# Minibinder mutations against a Methylococcales PilT domain protein

The target was a PilT domain protein from Methylococcales, or possibly one domain of it.

Target sequence: MILDASALLAYLQQEKGSAQVEDILPIAFISTVNWCEVIQKLRVRSVDVGLVSKNLEILGLKIISFSREHAEKASELYQLTSPFGLSLGDRACLATGLVENMPVVTADKVWQELPLSLAIKLIR

Starting binder: DDDEELEFQIRLLEVLASALLRMIRRRRHHHHDGDDDDDDEKIYKKVEKLFKILWLELKRMQIKRAKKKKKQ

Co-folded model of the target and the binder:
């Protein structure tokens, strides 16, 4: 299952949905784009990103490099997703899910309104 | 705010420490079932080592928090 930044941050901060994300971690993936978003926020908060990264890897999280194929898929999603307020990072997550044929997991309920043939799990 | 940042860091490390501890406890319960997978042993060695590092870092931050509250 592909996590977006909001889902992983909800876990790390013990926000609503944290338990659902913990259950997913053994089979979880995150794009390098969304990983960047997460660790950027952690660095701003003076968190040891290396320690967090090692912990998440042991818990099962895997990082998928954002490829040219992912980028081209994300660009195809722009007109569909920008009216809903989704960012480039959000499109990177959705594109990774479509290319890898995996469900995506998010804390943002707006994603369920997207007219995509992609399984989207909302953590609540 | 330095207090807010320290509290954030402590909570985050607590989340990770709790997750690793649950992995360690799960292995102890299942180990008696005679599962001798070498790959599992290597993974749990890494889990225990990382937990000790995380635990020491968490203790350091908790002491720092206690010292700041004392001065205030």
């Amino acid at each position: 299952m592909i996590l977006d930044a909001s889902a992983l941050l909800a876990y790390l901060q013990q926000e609503k949905g944290s338990a659902q994300v913990e259950d997913i971690l053994p089979i979880a993936f995150i794009s390098t784009v969304n990983w960047c978003e997460v660790i950027q926020k952690l660095r701003v908060r003076s968190v040891d990103v290396g320690l967090v990264s090692k912990n998440l890897e042991i818990l099962g999280l895997k990082i998928i490099s954002f490829s040219r194929e992912h980028a081209e898929k994300a660009s195809e999603l722009y007109q569909l997703t920008s009216p809903f307020g989704l960012s480039l990072g959000d499109r990177a997550c959705l594109a990774t899910g479509l290319v890898e044929n995996m469900p995506v997991v998010t804390a943002d309920k707006v994603w369920q309104e997207l007219p995509l043939s992609l399984a989207i799990k909302l953590i609540r | 705010d330095d207090d807010e940042e320290l509290e954030f860091q402590i909570r985050l490390l607590e989340v990770l420490a709790s997750a690793l501890l649950r992995m360690i406890r799960r292995r102890r319960h299942h180990h008696h079932d005679g599962d001798d997978d070498d790959d599992d042993e290597k993974i749990y060695k890494k889990v225990e080592k990382l937990f000790k590092i995380l635990w020491l870092e968490l203790k350091r931050m908790q002491i720092k928090r206690a010292k700041k509250k004392k001065k205030q």

All structures and effects on binding came from computed models of the interface, and none was measured.

Mutant 1. Phenylalanine in place of the binder's Leu50 left predicted binding about where it was, so the starting design remained the incumbent. On helix 2, the leucine had rested against target Lys54, Asn55 and Ile58. The ring kept these partners and also reached target Leu51, suggesting room for a larger side chain but little reward for it.

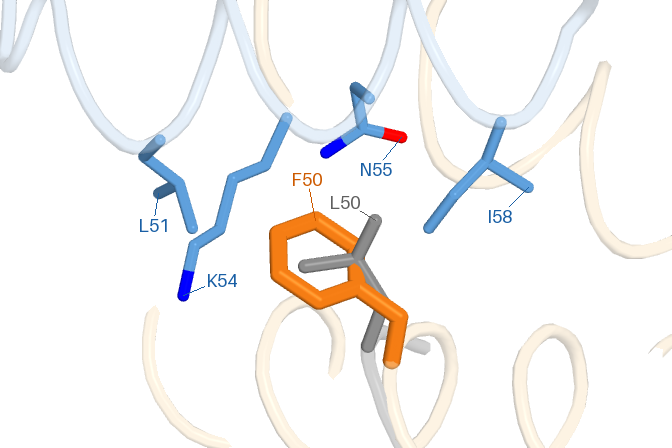
Phenylalanine in place of binder Leu50 near target Leu51, Lys54, Asn55 and Ile58, with the old side chain gray, the new one orange and target residues blue. These views use one predicted model apiece and draw its polar contacts as dashes; the text follows the consensus of the predictions, so the two can differ.

Mutant 2. Glutamine in place of Phe8, compared with the incumbent, was far worse in predicted binding and was discarded. From helix 1, the phenylalanine had nestled among target Gln13, Leu42, Arg45 and Val47. The mutant could not be placed reliably on the target, probably because a polar amide was a poor substitute for the ring's broad nonpolar face.

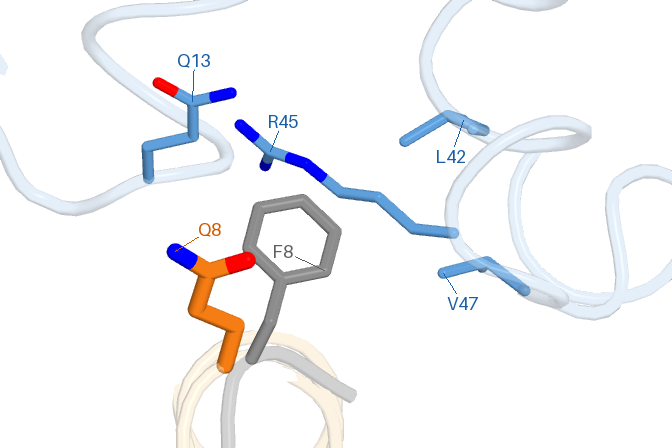
Glutamine in place of binder Phe8, with target Gln13, Leu42, Arg45 and Val47.

Mutant 3. The variant with alanine in place of Leu13 was predicted to be about as good a binder as the incumbent and was not kept. This helix 1 leucine had only grazed target Leu51, and alanine made no lasting contact, so there was apparently little to lose. Elsewhere, binder Gln9 gained a hydrogen bond to the backbone of target Ser46, while binder Glu5 lost its salt bridge to target Arg45.

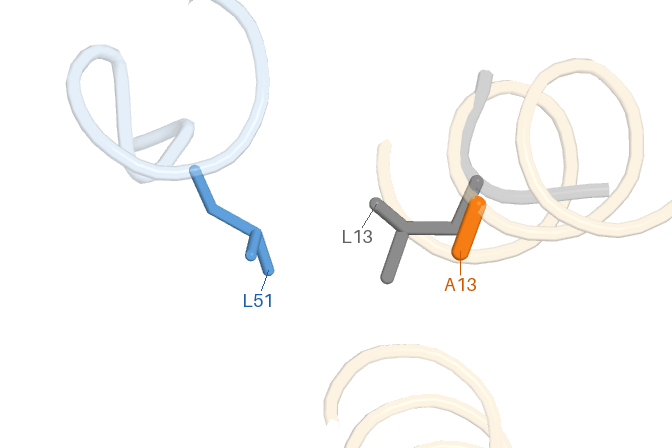
Alanine in place of binder Leu13, with target Leu51.

Mutant 4. Leucine in place of Gln9 rendered the binder far less potent in the prediction, and the incumbent stayed. The glutamine, on helix 1, had hydrogen-bonded to the backbone of target Arg45, which a leucine side chain cannot do. That bond may have helped position the helix, although the mutant gave no dependable model in which to check.

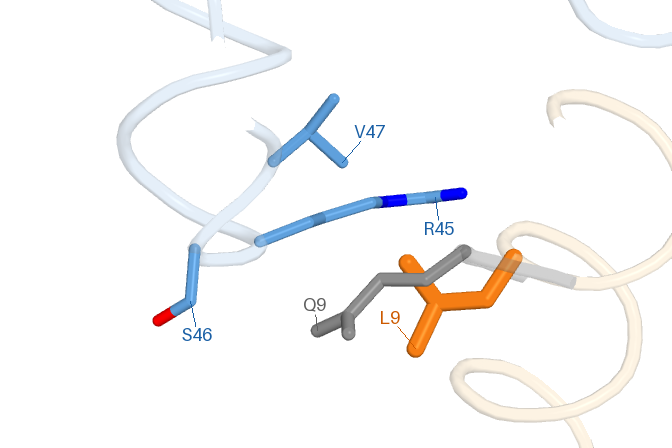
Leucine in place of binder Gln9, with target Arg45, Ser46 and Val47.

Mutant 5. Serine in place of Ala19, set against the incumbent, gave better predicted binding and was carried forward. The alanine, on helix 1, had touched only target Leu59. Serine kept that contact and hydrogen-bonded to target Tyr11 and Glu22, so its small hydroxyl plausibly satisfied polar groups that a methyl could not. Binder Arg11 and Glu14 also gained hydrogen bonds with target Gln14, and binder Leu12 reached target Leu42.

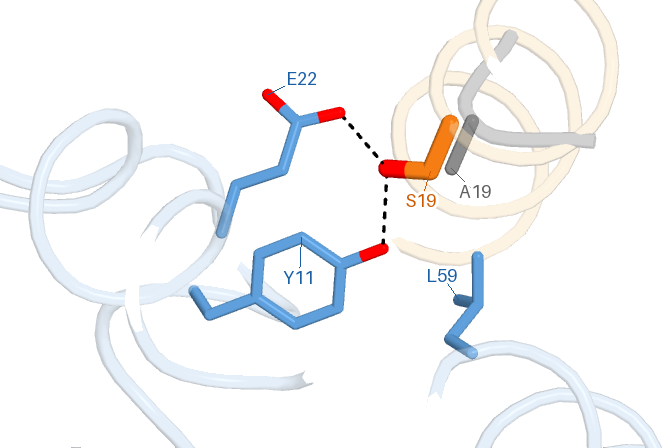
Serine in place of binder Ala19, with target Tyr11, Glu22 and Leu59.

Mutant 6. With alanine in place of Val15, the design was a better predicted binder than the incumbent and replaced it. Like the valine, alanine lay against target Tyr11 and Leu12 and made a backbone hydrogen bond with that tyrosine, but it no longer touched target Gln14. Binder Leu16 gained contact with target Leu56, while binder Leu12 lost target Leu42. The smaller side chain may have let helix 1 sit more comfortably.

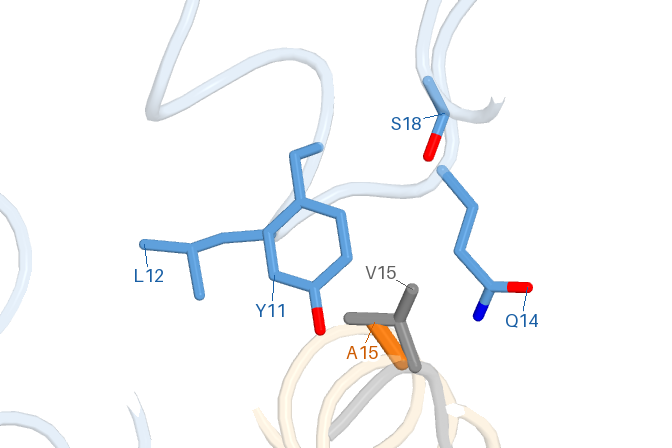
Alanine in place of binder Val15, with target Tyr11, Leu12, Gln14 and Ser18.

Mutant 7. Phenylalanine in place of Ile43 and glutamine in place of Leu50 together raised the binder's predicted potency, and both entered the incumbent. The isoleucine had made no consistent contact, whereas the ring reached target Ile58, which binder Met23 ceased to touch. Glutamine kept the leucine's contacts with target Lys54 and Ile58 but lost Asn55. Covering nonpolar Ile58 with a ring may have helped, but neither helix 2 mutation was tried alone, so the credit could not be divided.

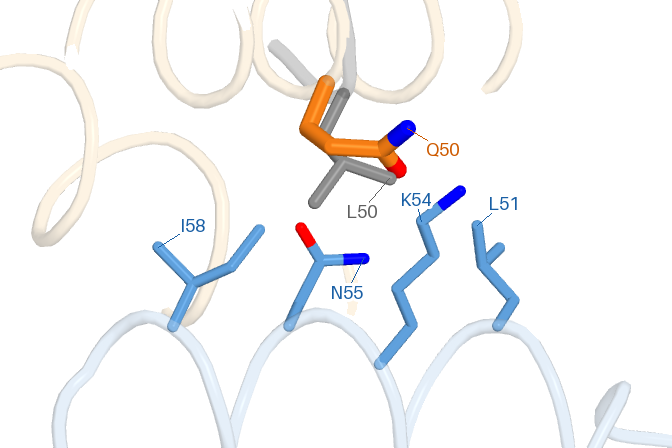
Glutamine in place of binder Leu50, with target Leu51, Lys54, Asn55 and Ile58.

Mutant 8. Serine in place of Glu5 came out roughly equivalent to the incumbent in computed binding and was not adopted. Near the start of helix 1, the glutamate had leaned on target Arg45 and hydrogen-bonded to target Ser46. Serine kept only the arginine contact. Binder Glu4 formed a salt bridge with the same arginine, possibly making up the difference.

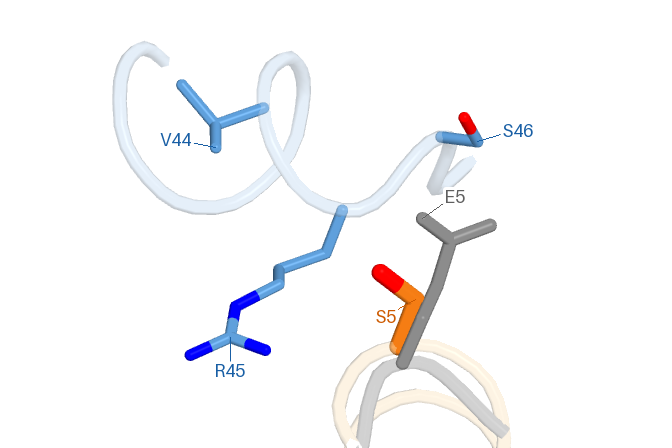
Serine in place of binder Glu5, with target Val44, Arg45 and Ser46.

Mutant 9. The variant with phenylalanine in place of Leu13 was expected to bind about as well as the incumbent, which stayed. The ring settled against target Leu51, which the leucine had merely brushed. Since alanine had also made little difference here, the position appeared to be peripheral.

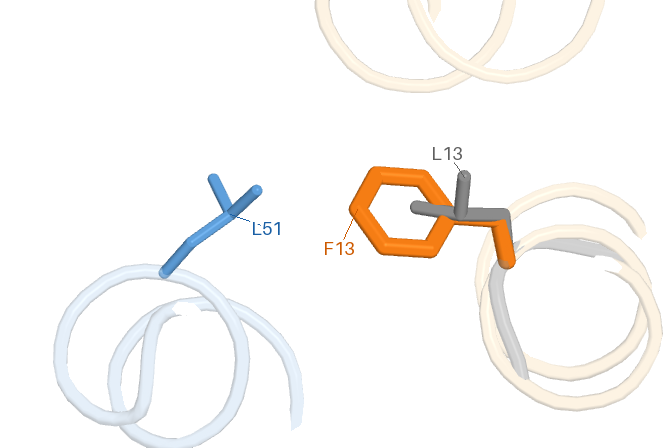
Phenylalanine in place of binder Leu13, with target Leu51.

Mutant 10. Serine in place of Glu5 and valine in place of Leu12 made the binder neither more nor less potent in the prediction, and neither was kept. Serine again gave up the hydrogen bond to target Ser46. Valine, on helix 1, preserved the packing and backbone-to-backbone hydrogen bond with the target's own Leu12, but fell short of target Val47 and Val52. Binder Phe8 and Arg11 also lost hydrogen bonds with target Gln13. The contacts did not explain why these losses cost so little.

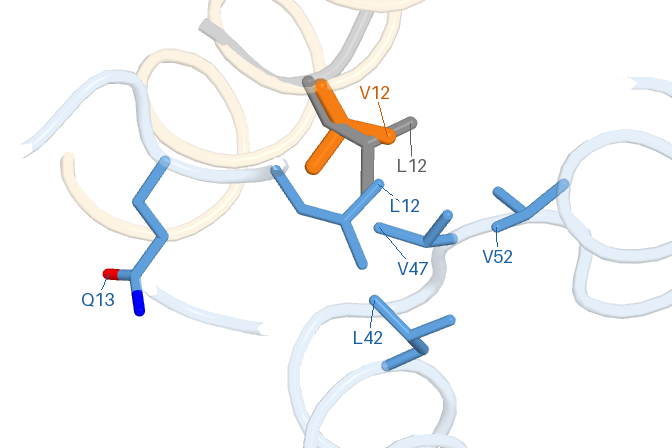
Valine in place of binder Leu12, with target Leu12, Gln13, Leu42, Val47 and Val52.

Mutant 11. Lysine in place of Arg11, judged against the incumbent, was about level in predicted binding and was set aside. At this helix 1 position, lysine retained the packing against target Gln13 and the backbone hydrogen bond with target Gln14. It lacked the arginine's hydrogen bond to target Gln13, which therefore seemed dispensable.

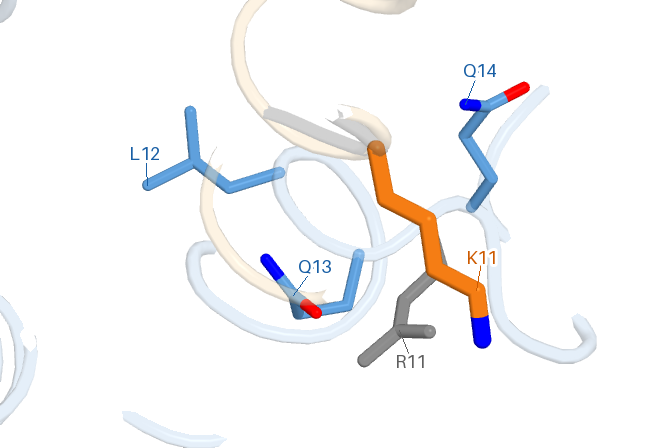
Lysine in place of binder Arg11, with target Leu12, Gln13 and Gln14.

Mutant 12. With methionine in place of Leu12, the binder was modelled as about as good as the incumbent, which was retained. Methionine stopped packing against target Leu12 but kept the backbone hydrogen bond to it, along with the contacts to target Val47 and Val52. A flexible nonpolar chain of similar size was apparently an adequate substitute.

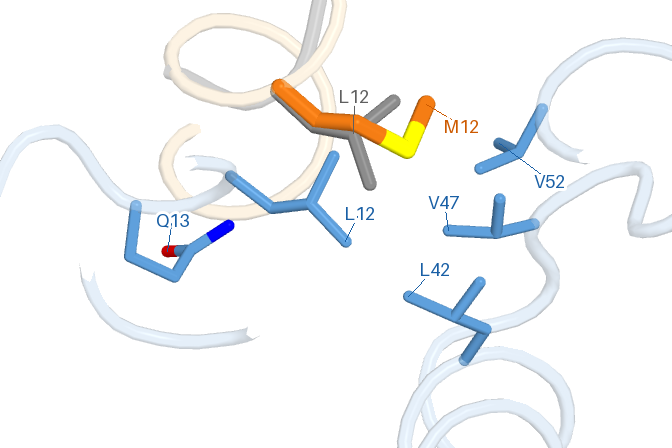
Methionine in place of binder Leu12, with target Leu12, Gln13, Leu42, Val47 and Val52.

Mutant 13. Leucine in place of Met23 left the binder's predicted potency essentially unchanged and was not carried forward. Late in helix 1, the methionine had lain against target Leu59, whereas leucine only skimmed target Ile58 and Leu59. Close packing from this position seemed to contribute little.

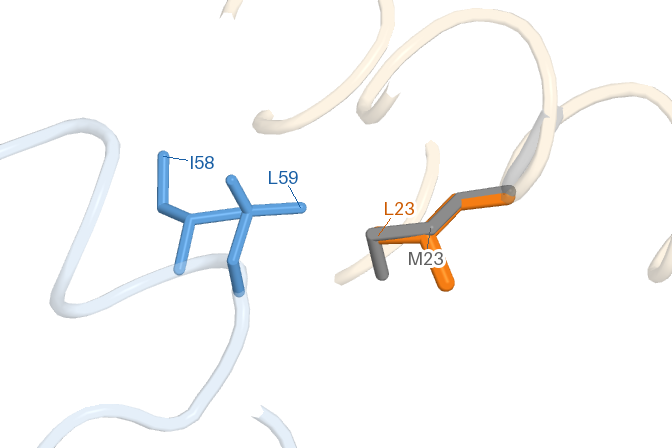
Leucine in place of binder Met23, with target Ile58 and Leu59.

Mutant 14. Lysine in place of Leu12 and glycine in place of Ala15, compared with the incumbent, were far worse for predicted binding and were dropped. Lysine still lay among target Leu12, Val47 and Val52 but lost the backbone hydrogen bond. Glycine lost the alanine's hydrogen bond and packing, making only faint contact with target Tyr11 and Gln14. Hydrogen bonds to target Gln13 and Ser46 also disappeared, though binder Glu5 gained a salt bridge to target Arg45 and binder Gln50 a hydrogen bond to target Asn55. A charge in a nonpolar patch, a helix loosened by glycine, or both could have been responsible.

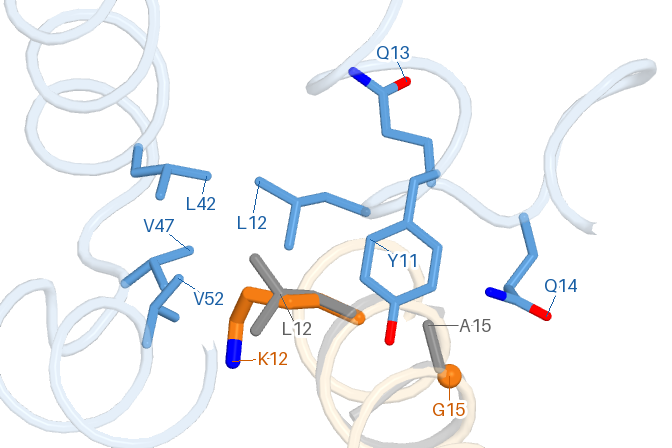
Lysine in place of binder Leu12 and glycine in place of binder Ala15, with target residues including Tyr11, Leu12, Gln14, Val47 and Val52.

Mutant 15. The variant with valine in place of Lys68 was predicted to bind much as the incumbent did and was not kept. Neither side chain at this site late in helix 2 made sustained contact with the target, consistent with the lack of effect.

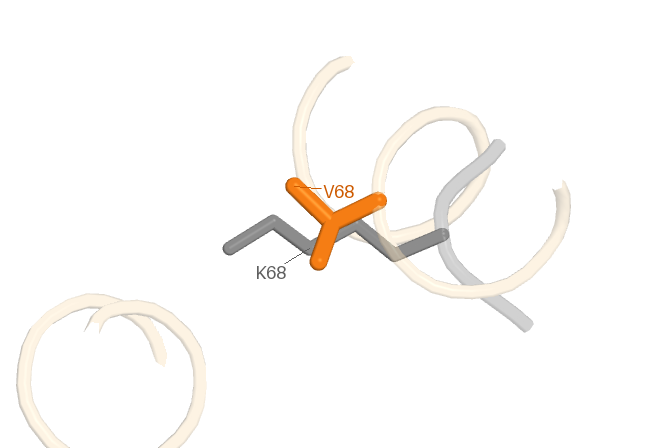
Valine in place of binder Lys68, with no target residue near enough to be drawn.

Mutant 16. Glutamine in place of Glu14 rendered the binder neither stronger nor weaker in the prediction, so the incumbent stood. From helix 1, both the acid and the amide hydrogen-bonded to target Gln14, suggesting that this contact did not need a negative charge. Binder Met23 also regained contact with target Ile58.

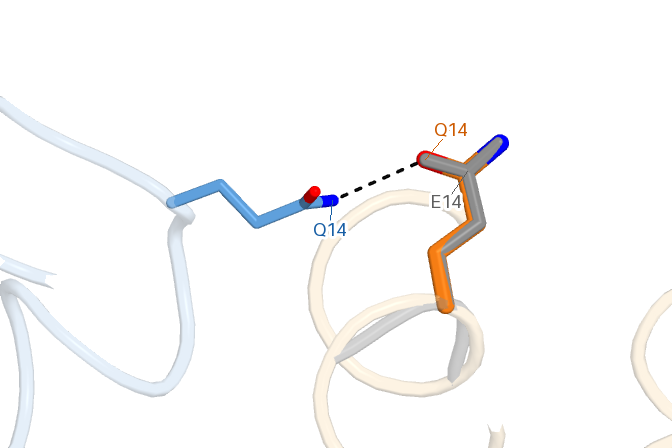
Glutamine in place of binder Glu14, with target Gln14.

Mutant 17. Glutamate in place of Lys46 was about equivalent to the incumbent in computed binding and was not adopted. The lysine, on helix 2, had rested on target Ile58. Glutamate instead formed a salt bridge with target Lys54, while binder Met23 picked up the isoleucine. The new ion pair may have gained little because water competes well for surface charges.

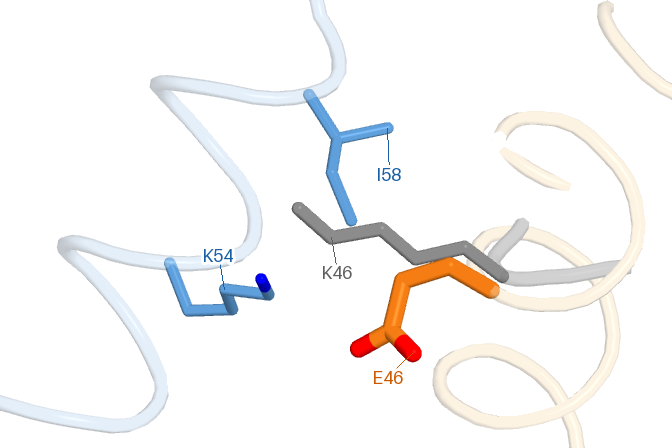
Glutamate in place of binder Lys46, with target Lys54 and Ile58.

The best design overall was mutant 7, carrying alanine in place of Val15, serine in place of Ala19, phenylalanine in place of Ile43 and glutamine in place of Leu50. It was predicted to bind far better than the starting design, and its interface was modelled with confidence.

Final binder: DDDEELEFQIRLLEALASSLLRMIRRRRHHHHDGDDDDDDEKFYKKVEKQFKILWLELKRMQIKRAKKKKKQ

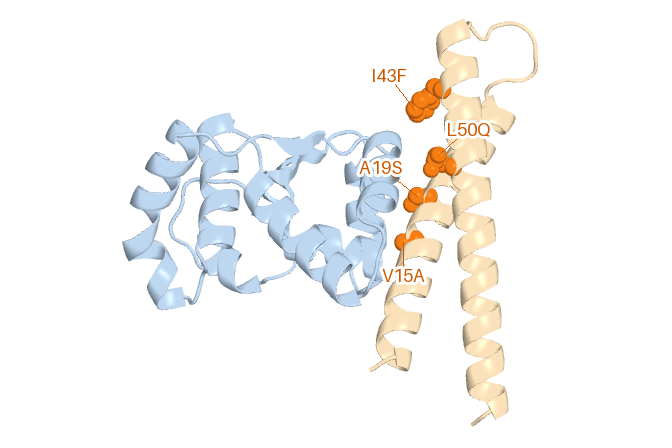
The whole final complex, with the target pale blue, the binder pale orange and the side chains that differ from the start as orange spheres.

The predictions favored an interface carried mainly by binder helix 1. They preferred aromatic Phe8 against target Leu42 and Val47, and polar Gln9 bonding to the backbone of target Arg45. Position 15 did better with compact alanine than with valine, and position 19 with a small hydroxyl that reached target Tyr11 and Glu22. Position 12 accepted nonpolar leucine or methionine, or valine alongside a second mutation. Binder Leu16 and Leu20 supplied further packing and binder Arg22 a salt bridge to target Glu22, though none of these was varied.

On helix 2, the predictions favored Phe43 and Gln50 as a pair around target Ile58. The substitutions tried at binder positions 5, 11, 13, 14, 23, 46 and 68 made little difference, even when they added packing or a salt bridge. The changes to avoid, on these predictions, were trading the ring at position 8 for a polar amide, trading the amide at position 9 for a nonpolar chain, and combining lysine at position 12 with glycine at position 15.